Researcher: The target is a tail protein from a viral metagenome, possibly just one domain of it: MMIKGLGLSETKDYISEYDKGVEKTTWKIGVLDSDIFDLVGGNVLNRLSAMTEVVRFGLKGFANFKDNSGNEITFHTTNRIIGAVTYKIVADSIMKVIPPEIKYELANEIIKLSQLSEQEIKN

The starting design is a 70-residue minibinder: SELEELLAGLPEAEQERIRQENVEAFQAMRKIAFEFLGPLSEEEQRQVDEALLADLSEMSQAIVRAQLAQ

Computed backbone of the complex, before any changes:
Amino acid sequence: MMIKGLGLSETKDYISEYDKGVEKTTWKIGVLDSDIFDLVGGNVLNRLSAMTEVVRFGLKGFANFKDNSGNEITFHTTNRIIGAVTYKIVADSIMKVIPPEIKYELANEIIKLSQLSEQEIKN
Amino acid sequence: SELEELLAGLPEAEQERIRQENVEAFQAMRKIAFEFLGPLSEEEQRQVDEALLADLSEMSQAIVRAQLAQ
């Protein structure tokens, strides 16, 4: 059985291994555009720093994400223009509040999904 | 220090919980980063550890650095 990757508009729900809350946050992750996917190369420090950009482009939403006061945090995006393409990316205000261990976890999962999708398209 | 003053305003059990949570978060970041990056030289490991620490808030970074120095 062949594992199918996600289309560019499709998302997968993900729950963090490090989530200790009673009510878990659900993160909605998708795949990177092939043009964005190529940004994750280079030396070790460049590859590490690119993990934040992976989340910025690949995180598509979340549910049950709360601030320290227990108030729901609302997902939102901004636009980033690269070449002739406008991308909806995670807003900086959201990126700053994602727990850093979860940010790295999400980056890794988005890359895994993107590699599977890339293989499916080329085959 | 400013970190010690902020923590000293809390019960001792709460101070220890905060220290423990910050160290656990850093170890999780480290585990994930090293799995993603693959085998690293000792120098590369030190470079990655510094970059991960720099990605933390100033308060969290100070807590983790203090705990790692022990």
């Amino acid at each position: 059985m062949m594992i199918k990757g996600l289309g560019l508009s499709e998302t997968k729900d993900y729950i963090s291994e490090y989530d200790k809350g009673v009510e878990k946050t659900t993160w909605k992750i998708g795949v990177l555009d092939s043009d964005i996917f190529d940004l994750v190369g280079g030396n070790v420090l460049n590859r590490l720093s690119a993990m934040t950009e992976v989340v910025r482009f690949g995180l598509k939403g979340f549910a049950n994400f709360k601030d320290n006061s227990g108030n729901e945090i609302t997902f939102h995006t901004t636009n980033r223009i690269i070449g002739a393409v406008t991308y909806k990316i995670v807003a900086d205000s959201i990126m700053k509040v994602i727990p850093p261990e979860i940010k790295y976890e999400l980056a890794n999962e988005i890359i895994k999904l993107s590699q599977l999708s890339e293989q499916e398209i080329k085959n | 220090s400013e970190l010690e003053e902020l923590l000293a305003g809390l019960p001792e059990a709460e101070q220890e919980r905060i220290r423990q949570e910050n160290v656990e978060a850093f170890q999780a970041m480290r585990k994930i980063a090293f799995e993603f990056l693959g085998p690293l030289s000792e120098e590369e490991q030190r470079q990655v550890d510094e970059a991960l620490l720099a990605d933390l808030s100033e308060m969290s970074q100070a807590i983790v650095r203090a705990q790692l120095a022990q």

How does it sit?

Modeller: The structures are computed, as is every effect on binding, and none has been checked by experiment. On the binder's second helix, Ala28, Met29 and Ile32 cover a patch around target Tyr18, Pro100 and Tyr104, while Phe36 and Leu37 lie across target Val44, Arg47, Met51 and Ile111. On the third helix, Leu52 rests against target Leu48 and Tyr104, and Asp55 forms a salt bridge with target Lys103 and a hydrogen bond to Tyr104.

Researcher: What does the binder mutation Leu37Arg do?

Modeller: Predicted affinity falls sharply. Leucine lies against target Val44 and Arg47, whereas the arginine candidate has no reliable placement. A positive charge probably suits neither the nonpolar valine nor the like-charged arginine.

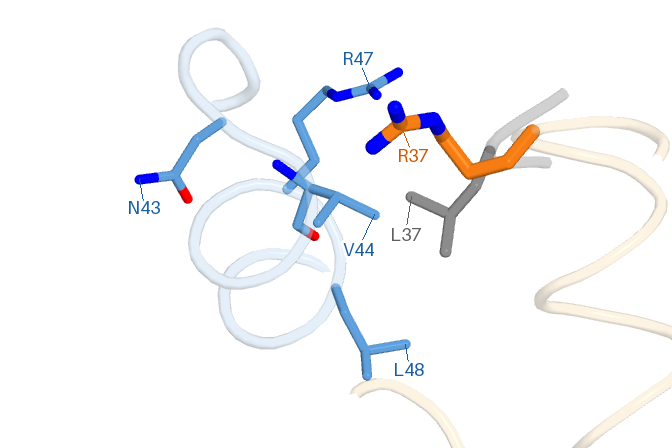
Leu37Arg is overlaid on the earlier pose, with the old side chain gray, the new one orange, and target Asn43, Val44, Arg47 and Leu48 blue. Dashes in these pictures mark polar contacts in a single prediction; a bond that most other predictions lack is treated as absent in the text.

Researcher: And Leu37Phe, with Glu4Asp in the first helix?

Modeller: This is expected to be a much weaker binder, with an uncertain pose. Binder Glu4 has no lasting target contact, so I suspect the ring fits poorly beside target Val44 and Arg47, though the mutations aren't separated.

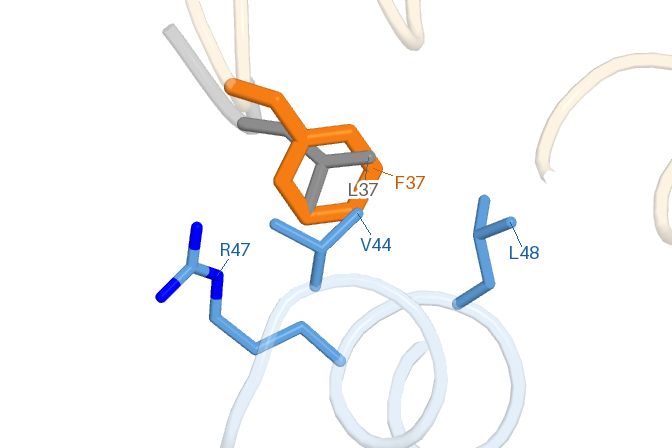
Leu37Phe is shown with target Val44, Arg47 and Leu48.

Researcher: What about Ala25Asn and Leu37Glu, both in the second helix?

Modeller: Predicted affinity drops steeply, and no clear binding mode emerges. Binder Ala25 only grazes target Glu101. Glutamate at 37 could in principle pair with target Arg47, but may sacrifice leucine's nonpolar cover of Val44.

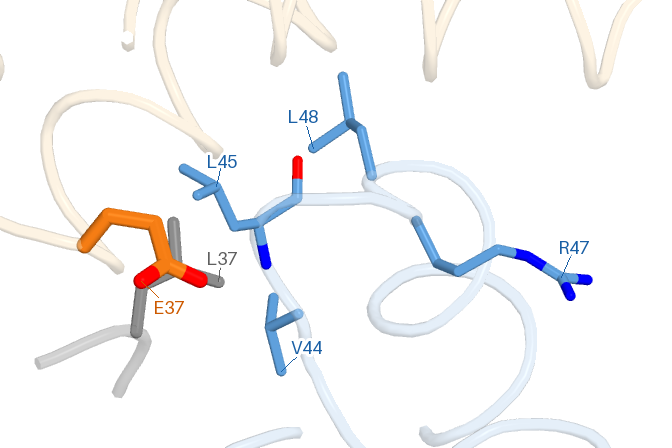
Leu37Glu appears beside target Val44, Leu45, Arg47 and Leu48.

Researcher: Ala28Leu with Leu37Lys?

Modeller: Expected binding is far weaker, and the new contacts can't be trusted. Leucine may crowd target Tyr18, which Ala28 touches, or lysine may be repelled by target Arg47.

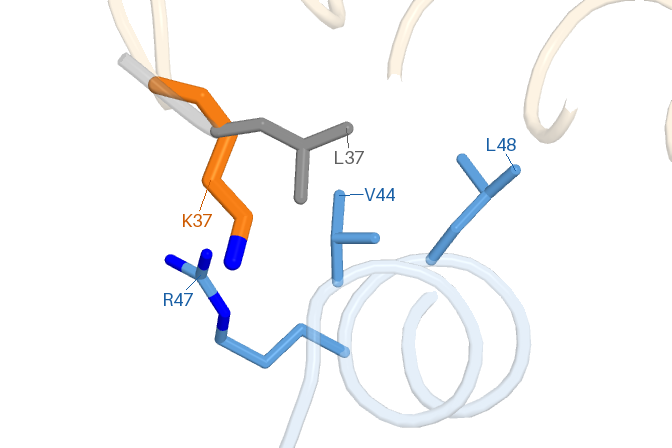
Leu37Lys is overlaid on the earlier pose near target Val44, Arg47 and Leu48.

Researcher: How about Phe36Tyr, plus Leu40Phe in the following loop?

Modeller: Predicted affinity falls a long way. Tyrosine keeps target Arg47 and Ile111 but loses Met51, perhaps because its hydroxyl suits that nonpolar spot poorly. Phe40 meets target Val44, as leucine does. Among other shifts, the salt bridge to target Lys103 disappears, and either mutation could be responsible.

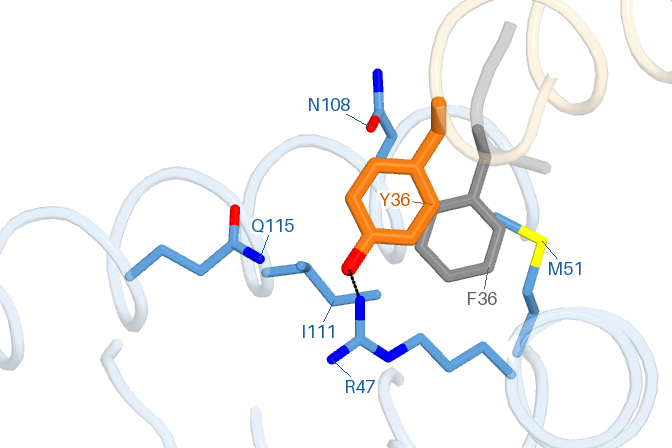
Phe36Tyr is shown among target Arg47, Met51, Asn108 and Ile111.

Researcher: What happens with Leu52Tyr in the third helix?

Modeller: That candidate is expected to be a far weaker binder. Leucine nestles against target Leu48 and Tyr104, and with tyrosine the binder can't be placed reliably. The larger, more polar side chain may not fit there.

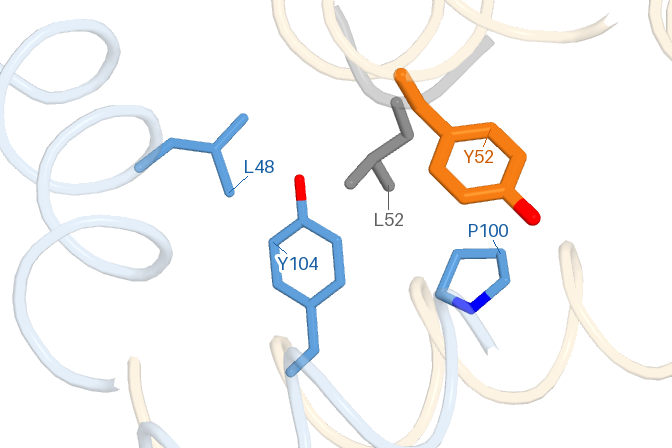
Leu52Tyr is overlaid on the earlier pose beside target Leu48, Pro100 and Tyr104.

Researcher: And Ala28Phe, with Gln47Trp in the third helix?

Modeller: Predicted affinity falls, so the start remains the best design so far. Phe28 keeps target Tyr18 and adds Glu17 and Glu105, while Trp47 retains glutamine's contact with target Leu45. However, binder Ile32 loses Tyr18 and the bridge to target Lys103 breaks, suggesting that added bulk displaces useful contacts.

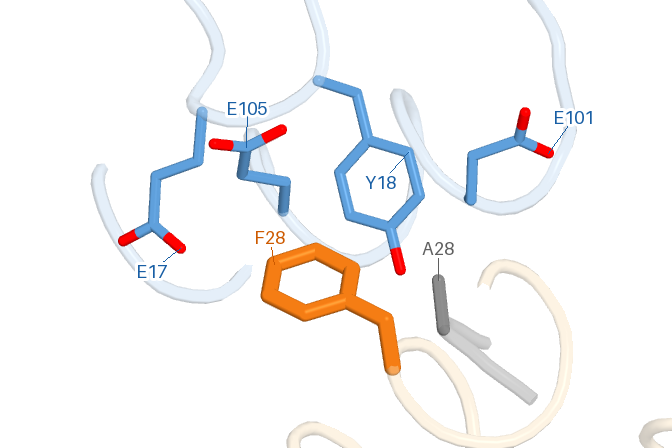
Ala28Phe appears with target Glu17, Tyr18, Glu101 and Glu105.

Researcher: What about Leu40Val in the loop and Ile63Arg in the third helix?

Modeller: Predicted affinity rises, making this the best design so far. Valine only brushes target Val44, where leucine sits more closely, and Arg63 reaches target Pro99, whereas isoleucine has no steady partner. Binder Ala33 gains target Tyr104 and binder Met59 gains Val97 and Pro100, although some contacts go, including the Lys103 bridge. The binder may be settling differently, but this pair can't apportion the credit.

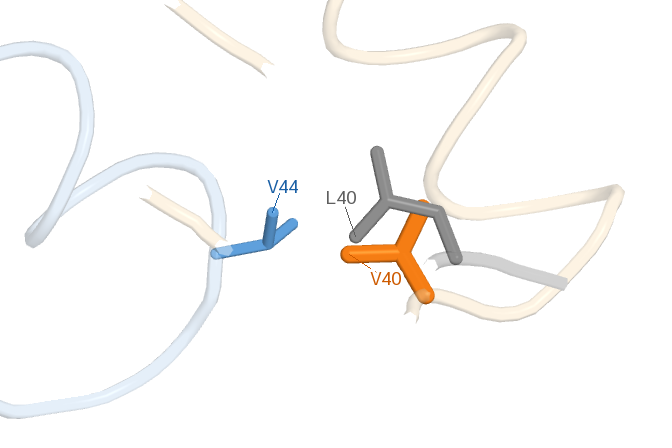
Leu40Val is shown beside target Val44.

Researcher: Building on that, what do Glu24His and Ala25Arg do in the second helix?

Modeller: Predicted affinity falls heavily, leaving no dependable pose. In the best design so far, Glu24 forms a salt bridge with target Lys20 and Ala25 sits against target Glu101. Histidine removes the negative charge, and arginine may be too large despite complementing Glu101.

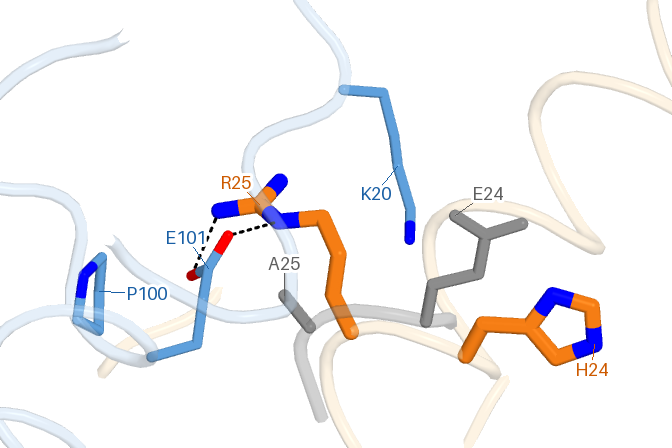
Glu24His and Ala25Arg appear with target Lys20, Pro100 and Glu101.

Researcher: And Ala25His alone?

Modeller: It is expected to be a much weaker binder, and its placement is unresolved. Alanine's close approach to target Glu101 may leave little room, which would also fit the asparagine and arginine candidates.

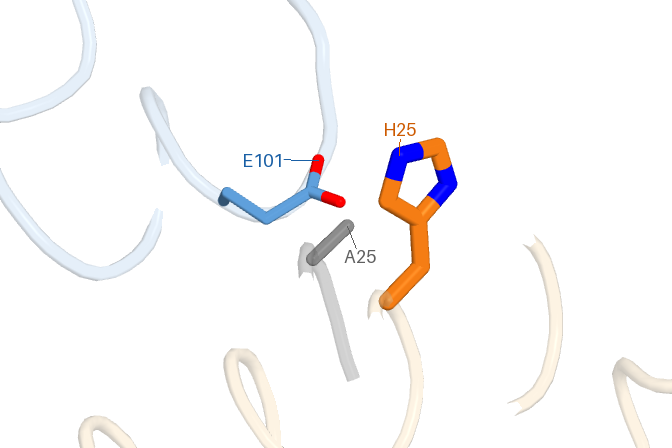
Ala25His is shown next to target Glu101.

Researcher: What does Phe36Met do?

Modeller: It is expected to be a stronger binder, and the mutation carries forward. Methionine keeps target Met51 while giving up Arg47 and Ile111. Elsewhere, binder Ala28, Met29 and Leu56 gain target Glu101, Tyr104 and Pro100 respectively, and a few other contacts lapse. A flexible nonpolar chain may let the helices seat better than a rigid ring does.

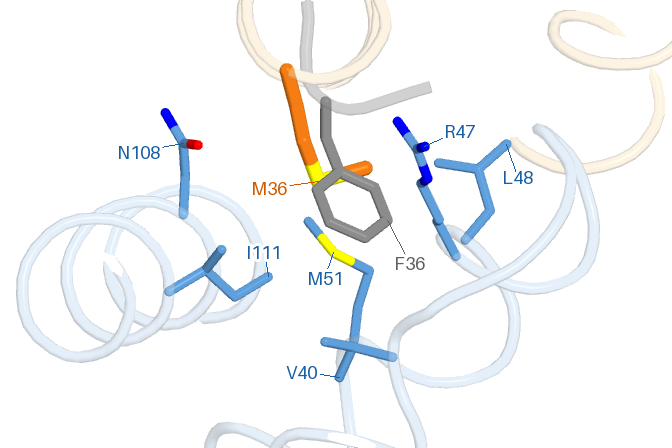
Phe36Met appears among target Arg47, Met51, Asn108 and Ile111.

Researcher: What if Val40Leu restores the original loop residue?

Modeller: Predicted affinity falls, so valine stays. Leucine regains fuller contact with target Val44, but binder Glu24 loses its bridge to target Lys20. This isolates a preference for valine, perhaps because the longer chain shifts the binder's seating.

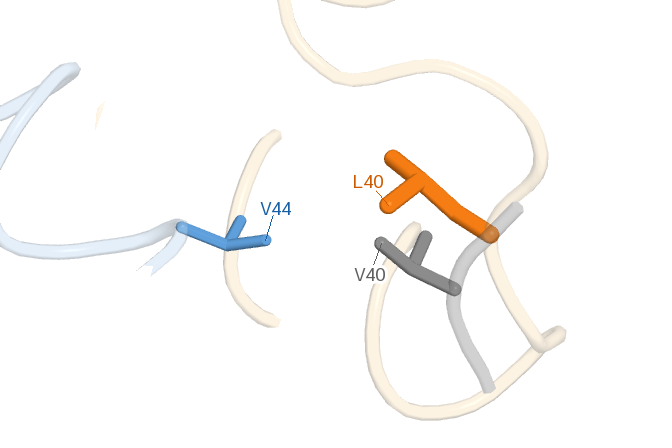
Val40Leu is shown with target Val44.

Researcher: Ala28Met together with Leu37Val?

Modeller: Modelled binding is far weaker, with no trustworthy arrangement. Methionine may overfill alanine's place against target Tyr18 and Glu101. Valine, shorter and less suited to helices, may not reproduce leucine's fit against target Val44 and Arg47.

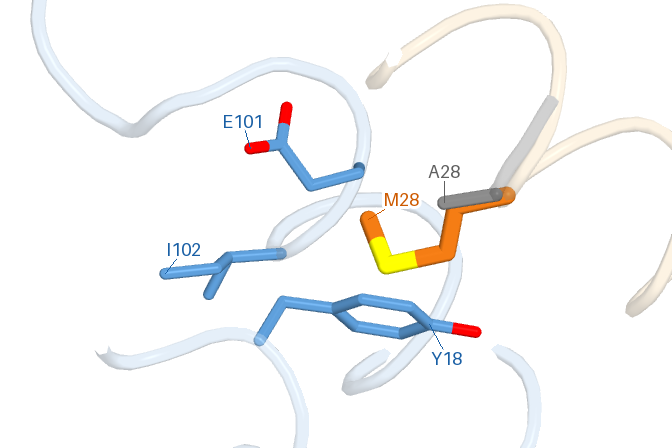
Ala28Met is overlaid on the earlier pose near target Tyr18, Glu101 and Ile102.

Researcher: How about Lys31Phe in the second helix and Ala51Val in the third?

Modeller: Predicted affinity drops greatly, and the pose is uncertain. Phenylalanine cannot keep Lys31's salt bridge with target Glu17. Ala51 only skims target Leu45 and Leu48, and branched valine might disturb its helix. Either could matter.

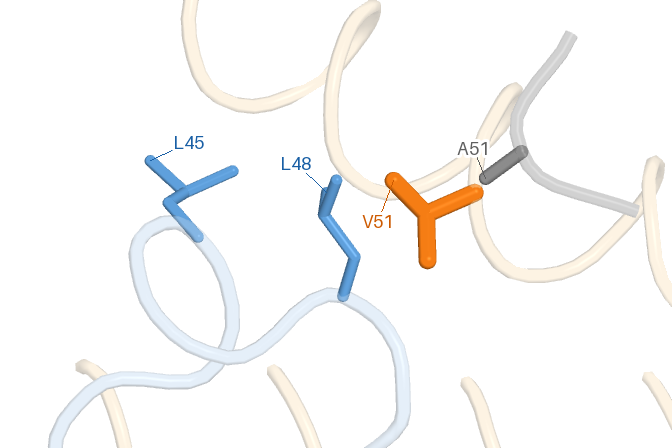
Ala51Val appears beside target Leu45 and Leu48.

Researcher: And Asp55Glu with Met59Tyr, both in the third helix?

Modeller: Predicted affinity rises, and both join the best design so far. Glu55 keeps the hydrogen bond to target Tyr104, also leans against that residue, and restores the Lys103 salt bridge, plausibly through its longer reach. Where Met59 touches target Pro100 and Lys103, Tyr59 covers Val97, Pro99 and Pro100, and aromatic rings often stack well on proline. Binder Leu37 also regains a backbone hydrogen bond to target Arg47. Neither mutation can be credited alone.

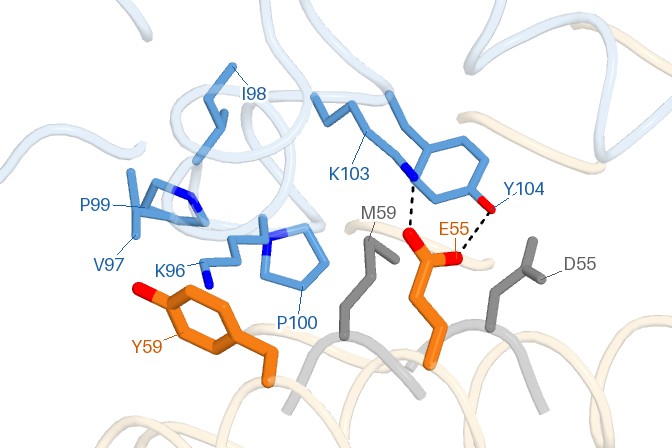
Asp55Glu and Met59Tyr are shown with target Val97, Pro99, Pro100, Lys103 and Tyr104.

Researcher: From there, what about Leu37Lys and Glu55Arg?

Modeller: This candidate is expected to be a far weaker binder, and it lacks a credible pose. Leu37 adjoins target Arg47 and Glu55 pairs with target Lys103, so both mutations probably bring positive charges together.

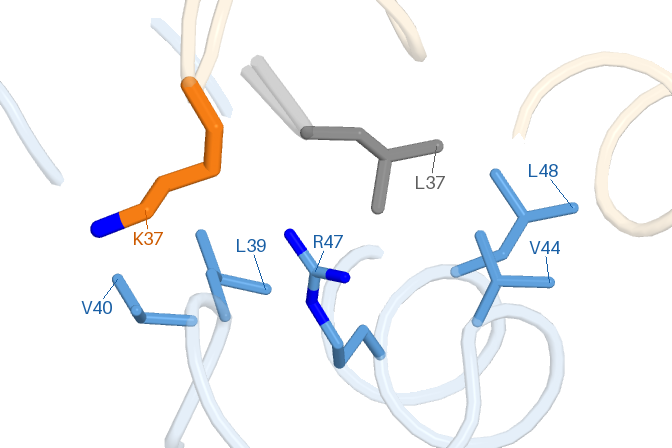
Leu37Lys is overlaid on the earlier pose among target Leu39, Val44, Arg47 and Leu48.

Researcher: And Leu52Gln with Glu55Ile?

Modeller: Predicted affinity falls sharply, with no settled placement. Glutamine puts a polar group where leucine meets target Leu48 and Tyr104, while isoleucine's side chain cannot bond to Lys103 or Tyr104 as glutamate's does. Both seem chemically mismatched.

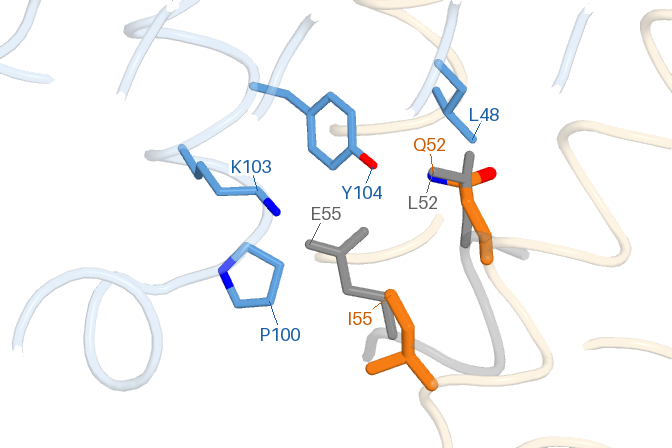
Leu52Gln and Glu55Ile are overlaid on the earlier pose near target Leu48, Pro100, Lys103 and Tyr104.

Researcher: Which design is best overall?

Modeller: The one carrying Phe36Met, Leu40Val, Asp55Glu, Met59Tyr and Ile63Arg. Its interface is modelled with confidence, and it is expected to be a much stronger binder than the start: SELEELLAGLPEAEQERIRQENVEAFQAMRKIAFEMLGPVSEEEQRQVDEALLAELSEYSQARVRAQLAQ

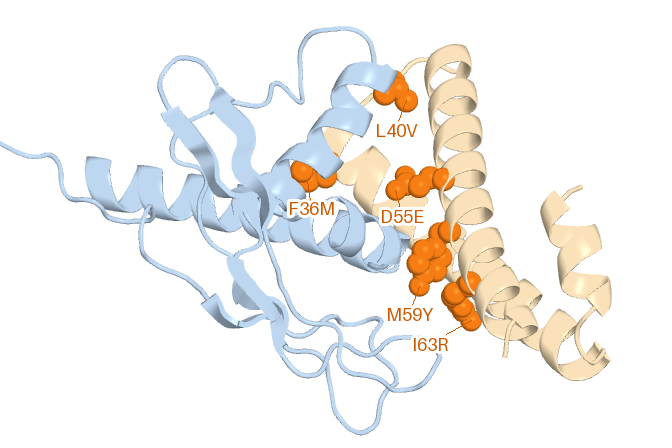
The final complex shows the target in pale blue and the binder in pale orange, with side chains that differ from the start as orange spheres.

Researcher: What does this target want from a binder?

Modeller: The predictions favor a closely fitted nonpolar core: binder Leu37 against target Val44 and Arg47, Leu52 against target Leu48 and Tyr104, and flexible Met36 against target Met51. Binder Met29 and Ile32 also cover Tyr104, though no candidate varies them. In the loop, valine is preferred to leucine at 40.

Around that core, they favor small binder residues at 25 and probably 28, and acidic ones at 24 and 55, facing target Lys20 and Lys103. Glu55 is supported jointly with an aromatic Tyr59 over the target's prolines. Binder Arg63 has no steady contact in the final complex, so its contribution is unclear.

They argue against positive charge near target Arg47 or Lys103, bulky or polar replacements for the two core leucines, and enlarging a side chain just to add contacts, since a local gain can come with a lost salt bridge elsewhere.